Designing a minibinder for endoribonuclease YbeY

This site on YbeY, an endoribonuclease from Actinomycetota, poses a problem of mixed chemistry. Hydrophobic side chains on its strands and helices lie beside acidic groups and proline-rich loops, so a binder must cover greasy surface while leaving the charges either paired or exposed to water.

The target sequence: MSSPPAGPGPVPPTVVVTDDRSGSPRAGEEPVDTDRWARLATDVLVAEGVTGPAELAVAFVDEDTIASLHIEHLGEAGPTDVLSFPLDGSPNGPAADPTDRPGEPRLLGDVVVCPAVARRNAVPPGGYEAELALLVVHGVLHVLGWDHADADQTAAMVARERELLGAAGLERRG

The starting binder, 71 residues long: SFARGAARRLVRYVARRDPEAGRRLAARFDRLLADFRRRGEPLTPVAVDALYKRFVEANGLERLLLPVKSR

The predicted pose of the binder on its target:
């Protein structure tokens, strides 16, 4: 099953996923499946209407790293499960001048996930895997400008997360 | 480490808008790393994170780092 070509189609976005934990005993010993999370994040970007050339970064970090980012950028002590740093992905990002240069993709932003916190927060039935998936989806939506500052925004974002996870064969906890 | 990658992404973000500014920032970050290595100190994740924070602050890049609150 294929559609007729309509001419040059939009280029899909690229997601670069790194496991930036030091490989030290902290943050757990198990590698994360970076290819799986790149595919999930890419699917979210496509479903949200993002076209390329565009790039998103997702980094898996240890507790000390995310705690440092948490206090430094939000003034809150302790680790958290996910932080998002929007750039070109959000209309509310830091860029005030949208002057573009050919040959360089739009840098949508960074999603920073802490697997150790995800493991502690994981609940049945999906467990750790479902928790990581939720944090990736949640983080990407924030890069794209979604927020949960009030009850209406929270309900909308939760509903969208459920839809996106469902499309990936996963169930949102809660 | 996250910090090294994040610094490079910020440089790329700036370079996309102003290639000369981006090149200057890239050179400055490379010099910061080189100076650190010359002192013979180990490049641990903590040390690289501190260098990244110093780089961001010294170049006024914190305005680009507007995080969205965690859940």
């Amino acid at each position: 099953m294929s559609s007729p070509p309509a001419g040059p189609g939009p280029v899909p976005p690229t997601v670069v996923v790194t496991d930036d934990r030091s490989g030290s005993p902290r943050a757990g010993e198990e590698p994360v499946d970076t290819d799986r999370w790149a595919r999930l994040a890419t699917d979210v970007l496509v479903a949200e209407g993002v076209t390329g050339p565009a790039e998103l970064a997702v980094a898996f970090v240890d507790e000390d790293t995310i705690a440092s980012l948490h206090i430094e950028h939000l003034g809150e002590a302790g680790p958290t499960d996910v932080l998002s740093f929007p750039l070109d992905g959000s209309p509310n990002g830091p860029a005030a001048d949208p002057t573009d240069r050919p040959g360089e993709p739009r840098l949508l932003g960074d999603v920073v996930v802490c697997p150790a916190v995800a493991r502690r927060n994981a609940v049945p039935p999906g467990g750790y895997e479902a928790e990581l998936a939720l944090l990736v989806v949640h983080g990407v939506l924030h890069v794209l400008g979604w927020d949960h500052a009030d009850a209406d925004q929270t309900a909308a974002m939760v509903a969208r997360e459920r839809e996106l996870l469902g499309a990936a064969g996963l169930e949102r906890r809660g | 480490s996250f910090a090294r990658g994040a610094a490079r992404r910020l440089v790329r973000y700036v370079a996309r808008r102003d290639p000369e500014a981006g090149r200057r920032l890239a050179a400055r970050f490379d010099r910061l790393l080189a100076d650190f290595r010359r002192r013979g100190e180990p490049l641990t994740p903590v040390a690289v994170d501190a260098l990244y924070k110093r780089f961001v602050e010294a170049n006024g890049l914190e305005r680009l780092l507007l995080p969205v609150k965690s859940r």

All structures here are computed, and the binding outcomes are estimated from their interfaces rather than measured. Each design makes replacements in the baseline, the best binder so far.

What happens when the binder takes R16Y, L64M and L66K?

Prediction: Computed binding goes down sharply. In the baseline, R16 on the first helix forms a salt bridge with target D88 and hydrogen bonds to the target backbone at E104 and P105. In the binder's tail, L64 rests against target P94, while L66 makes only glancing contact. The new design cannot be placed reliably, and no single replacement can be blamed.

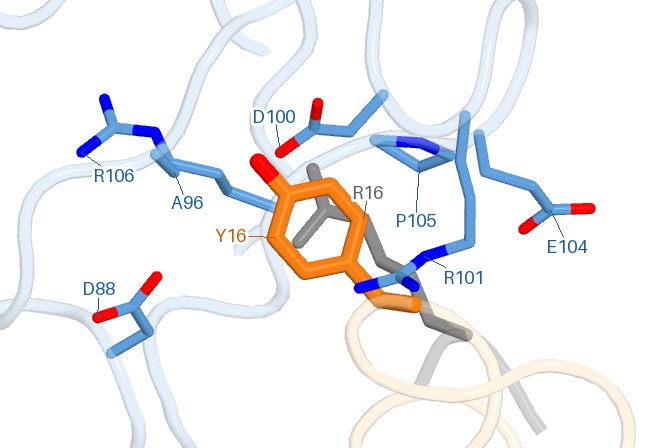
R16Y, with the old side chain in gray, the new one in orange and target residues including D88, E104 and P105 in blue. Each close-up shows one of several predicted models, with close polar atoms joined by dashes; some don't hold up in repeat predictions, and the text doesn't count them.

How do E62L, L66V and K69F affect binding?

Prediction: They are expected to weaken it greatly, leaving no dependable model of the complex. Beforehand, binder K69 lies against target L74, while the other two positions make little or no contact. Trading two charges for hydrophobic groups may disturb the tail.

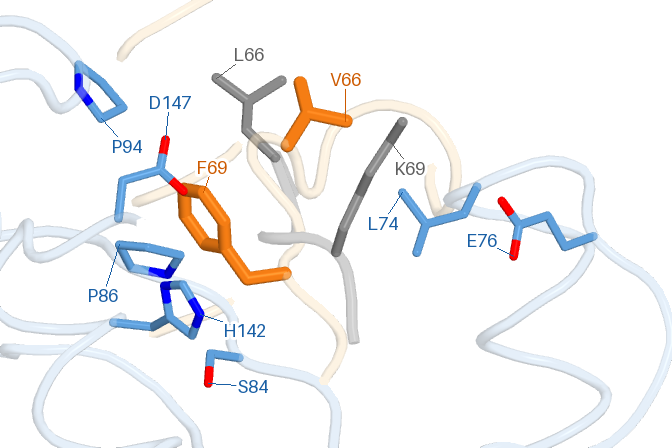
K69F and L66V near target L74, S84, P86 and H142.

What does L64W do alone?

Prediction: Computed binding falls steeply, and the binder's placement becomes uncertain. The original leucine touches target P94, and tryptophan's double ring may be too bulky for that spot.

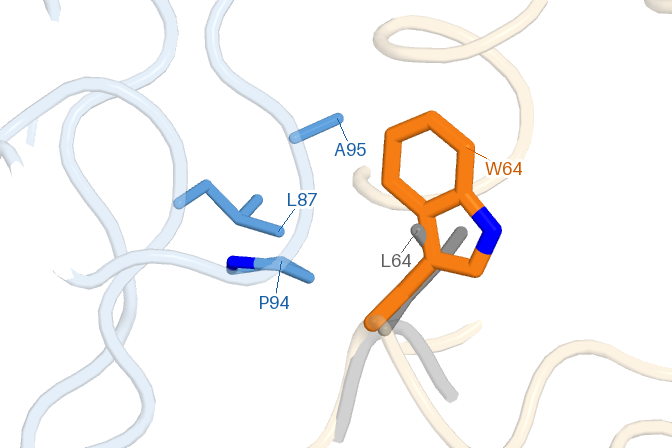
L64W beside target L87, P94 and A95.

What follows from L43P, in a binder loop?

Prediction: This replacement is predicted to strengthen binding, and it enters the baseline. Neither side chain touches the target consistently, and the one new encounter, binder R71 near target R172, brings like charges together. The contacts therefore do not explain the gain, though proline may stiffen the loop in a useful shape.

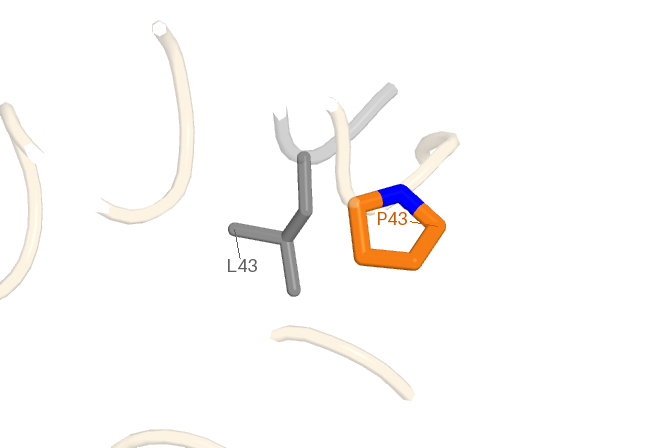
L43P, with no target residue near enough to draw.

How does a design with R9K, R16A and L66V fare?

Prediction: Modelled binding is much weaker. Binder K9 keeps the arginine's salt bridge to target D110, and binder V66 remains peripheral. Alanine at 16, however, gives up the bridge to target D88 and the hydrogen bond to target E104. That loss is a plausible cause, although it is not isolated here.

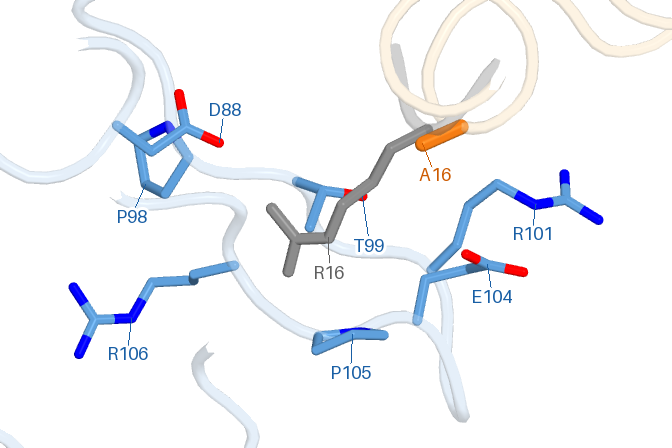
R16A among target D88, T99, R101 and E104.

What is the effect of P67D in the tail?

Prediction: It is predicted to boost binding and is carried forward with L43P. Proline lies against target H73, L74 and F85, whereas aspartate meets target N92. Binder V68 loses its backbone pairing with target S84 and takes over the proline's former patch, suggesting that the tail slips into a new alignment. Binder Y13 also gains a hydrogen bond to target D88.

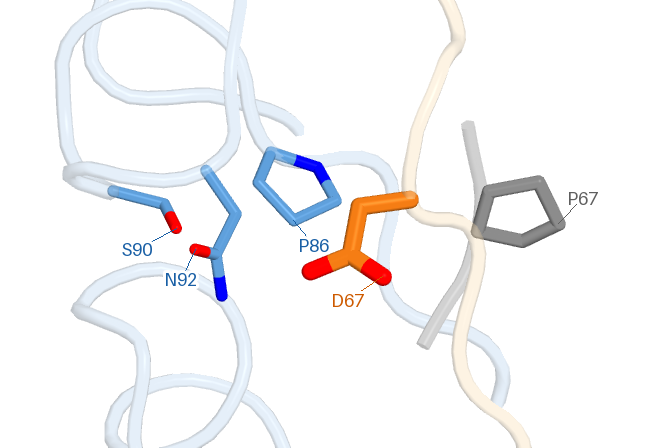
P67D near target P86, S90 and N92, with the old binder laid onto the new pose.

What comes of combining F2R, A6V and D67K?

Prediction: Computed binding drops heavily, and no trustworthy bound arrangement emerges. In the baseline, binder F2 sits against target D20, A59, V61, L69 and V112, a mostly hydrophobic patch that probably suits arginine poorly. Added bulk at 6, near target D110, and the charge reversal at 67 may also contribute.

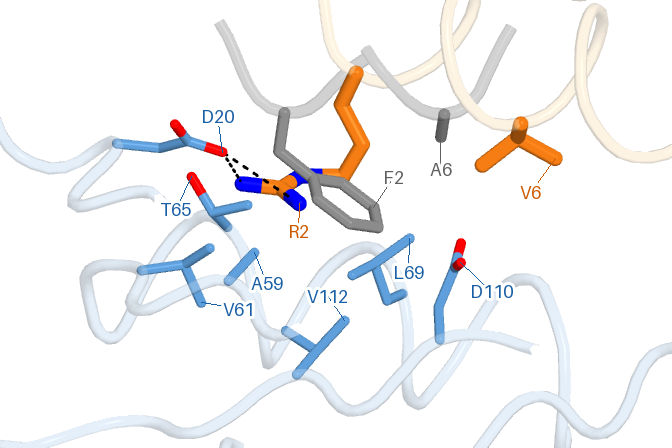
F2R and A6V with target A59, V61, L69, D110 and V112.

How does binding respond to P19Y, L64Y and L66N?

Prediction: The set is predicted to diminish binding greatly. Binder position 19 still touches target R101, but the two leucines' hold on target P94 loosens: the tyrosine only grazes it, and the asparagine has no lasting contact. Less hydrophobic cover for this proline may account for the decline.

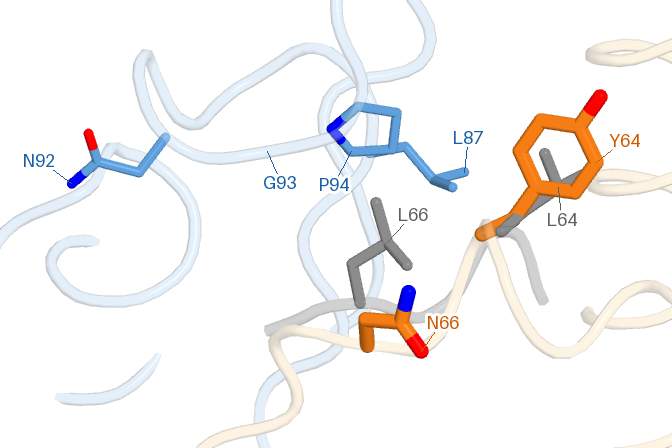
L64Y and L66N near target L87, N92, G93 and P94.

What about D49N, D67N and S70A?

Prediction: Computed binding goes down. Binder N49 gains a hydrogen bond to the backbone of target T65, while position 67 trades target N92 for P86. Alanine at 70 lacks the backbone hydrogen bond that serine makes to target H142. The changes in the tail may outweigh the new bond.

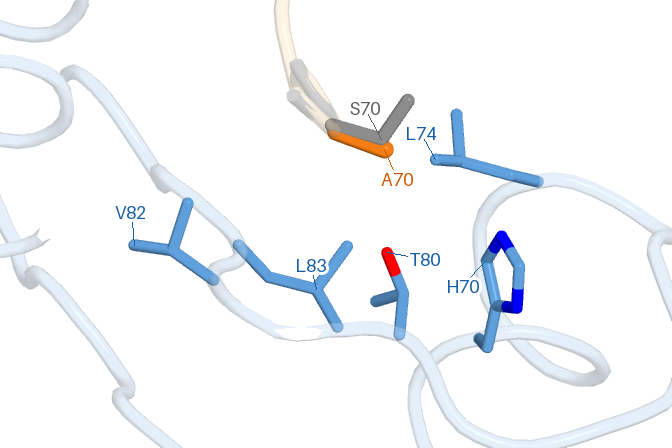
S70A beside target H70, L74, T80, V82 and L83.

Does F2Y alter binding?

Prediction: Computed binding is essentially unchanged, so the baseline stays. Tyrosine keeps the phenylalanine's contacts and adds a hydrogen bond to target D110. That bond may only repay the cost of taking the polar groups out of water.

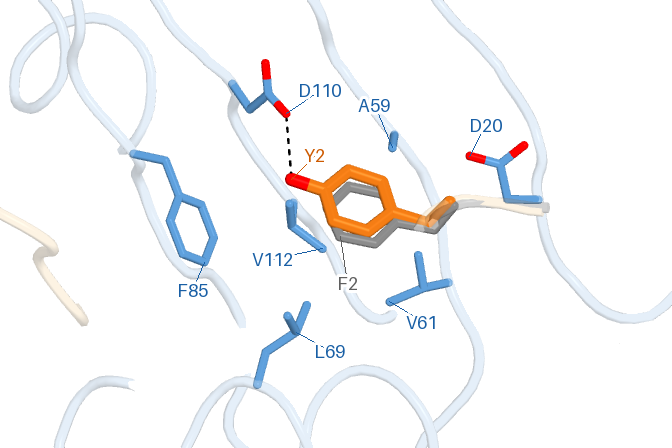
F2Y among target A59, V61, L69, D110 and V112.

What does V68I do?

Prediction: It is predicted to weaken binding substantially. Both side chains touch target H73, L74 and F85, so local contacts do not explain the drop. Elsewhere, binder F2 loses target V61 and binder Y13 loses its hydrogen bond to target D88, hinting that one extra carbon nudges the wider interface.

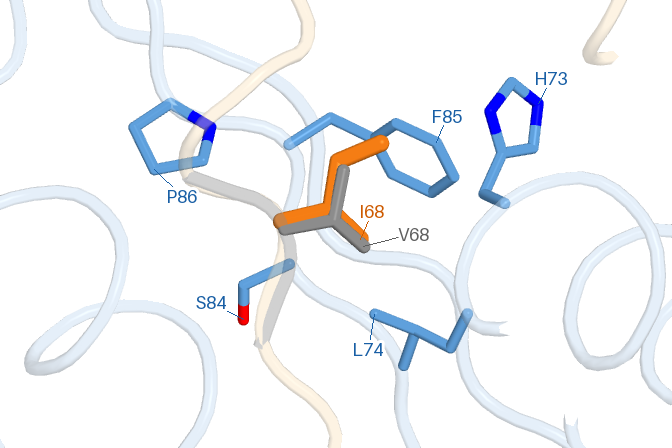
V68I against target H73, L74 and F85.

How do Y13K, P19E and D67E act together?

Prediction: Modelled binding falls far below the baseline. New salt bridges link binder K13 to target D88 and binder E19 to target R101. Yet the tyrosine's contacts with target P94 and L107 disappear, and position 67 leaves target N92. Extra charge pairs apparently cannot make up for the lost fit.

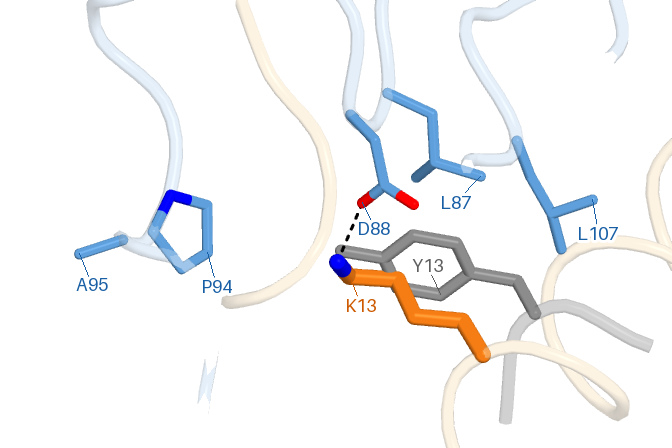
Y13K with target L87, D88, P94 and L107.

What results from F2Y, R63E and L65I?

Prediction: Computed binding goes up, and all three replacements join the baseline. Binder Y2 again forms a hydrogen bond to target D110. Isoleucine at 65 keeps target F85 and also reaches H73, while position 63 has no regular partner before or after. Since F2Y alone makes little difference, the gain probably involves one or both of its companions.

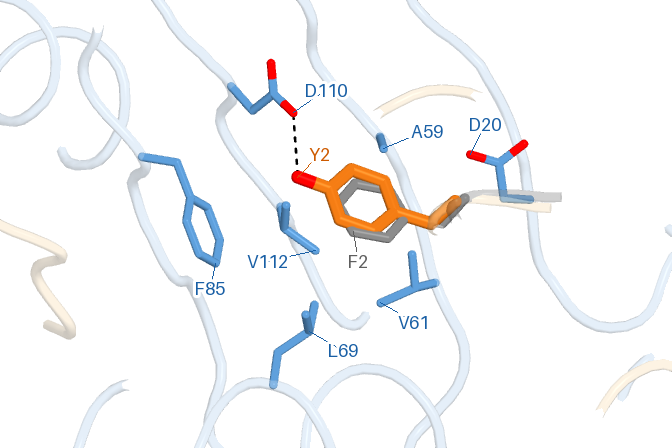
F2Y with target D20, V61, L69, F85 and D110.

What happens with R16K?

Prediction: It is expected to diminish binding sharply. In this baseline, the arginine pairs with target D100, bonds to the backbone of target E104 and lies along target P105 and R106. Lysine pairs with target D88 instead and loses those interactions. Charge alone seems insufficient, perhaps because arginine's broad, flat tip offers more ways to bond.

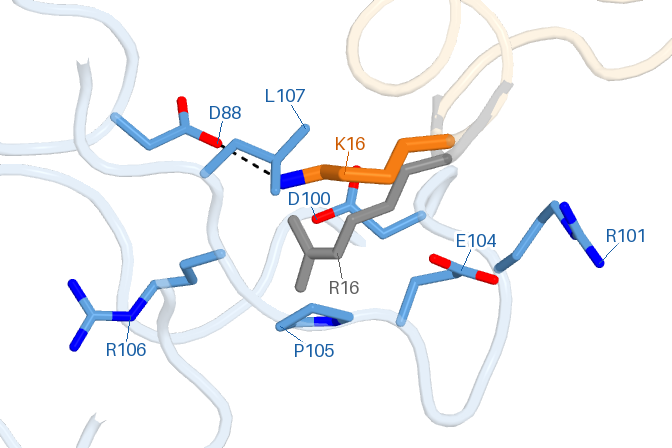
R16K among target D88, D100, E104, P105 and R106.

How does L64F compare with the baseline?

Prediction: Computed binding holds about level, and leucine is retained. Both side chains rest against target P94. Set beside L64W, this suggests that there is room for a phenyl ring but little to gain from it.

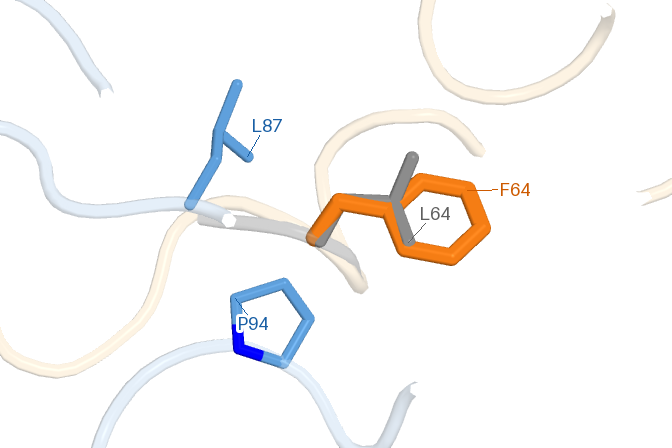
L64F next to target L87 and P94.

What is the consequence of R17G?

Prediction: Computed binding declines severely, with no credible placement for the binder. The arginine forms a salt bridge with target D88, bonds to the backbone of target A95 and touches target A96 and D97. Glycine removes that side chain and may also loosen the helix.

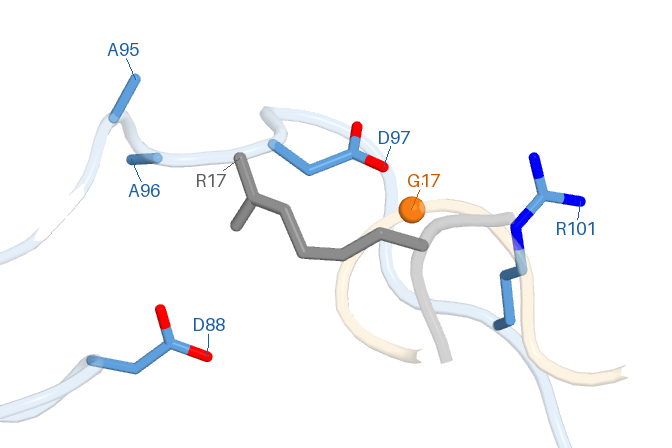
R17G near target D88, A95, A96 and D97, with the variant laid onto the earlier design's pose.

Where do R9A, I65R and D67N lead?

Prediction: They are predicted to weaken binding greatly, and the binder shifts on the target. Position 9 loses its salt bridge to target D110, position 65 leaves target H73 and F85, and position 67 leaves target N92. Any of these losses could matter.

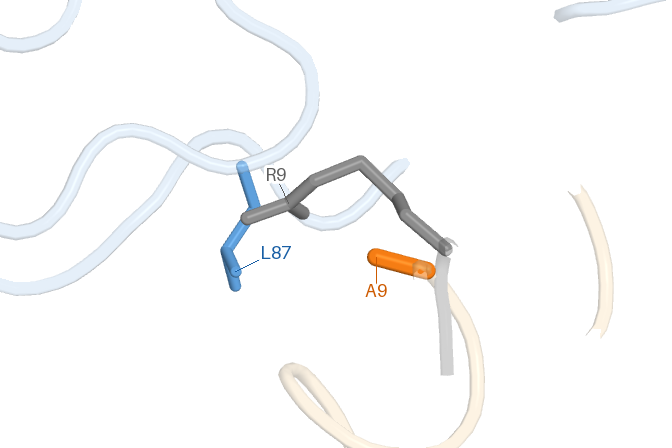
R9A beside target L87, with the old binder laid onto the new pose.

What does L66V do by itself?

Prediction: Modelled binding stays much the same, and the replacement is not adopted. Valine preserves the contact with target P94 and adds target G93. This suggests that the earlier designs containing L66V suffer from their other replacements, although their baselines differ.

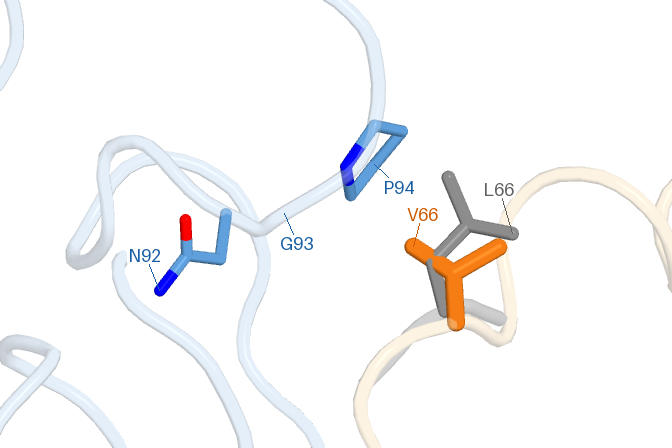
L66V near target N92, G93 and P94.

The best design overall carries F2Y, L43P, R63E, L65I and P67D. It is predicted to bind far more strongly than the starting binder, and its interface is modelled with confidence.

Its sequence: SYARGAARRLVRYVARRDPEAGRRLAARFDRLLADFRRRGEPPTPVAVDALYKRFVEANGLEELILDVKSR

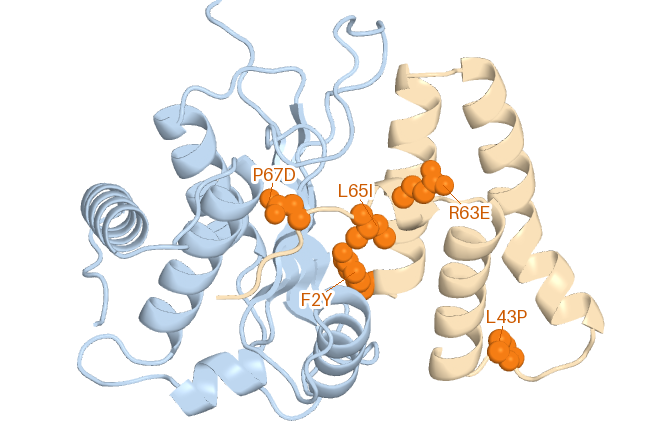
The whole final complex, with the target in pale blue, the binder in pale orange and side chains that differ from the start as orange spheres.

For this target, the predictions favor a first helix that combines aromatic rings with arginines. Binder position 2 takes phenylalanine or tyrosine against the hydrophobic patch around target V61, and binder Y13 covers target L87 and P94 while bonding to target D88. Binder R9, R12, R16 and R17 meet the target's acidic groups. The evidence is clearest at 16, where even lysine falls well short, and at 17, where glycine does.

In the binder's tail, the predictions favor hydrophobic side chains of the appropriate size: leucine or phenylalanine at 64 and leucine or valine at 66 beside target P94, with isoleucine at 65 and valine at 68 against target H73 and F85. They prefer aspartate to proline at 67, and proline to leucine at 43, away from the interface. Support for I65 and E63 comes only as a set with Y2. They argue against tryptophan at 64, isoleucine at 68, stripping away the helix's arginines, and giving up close aromatic contacts for extra charge.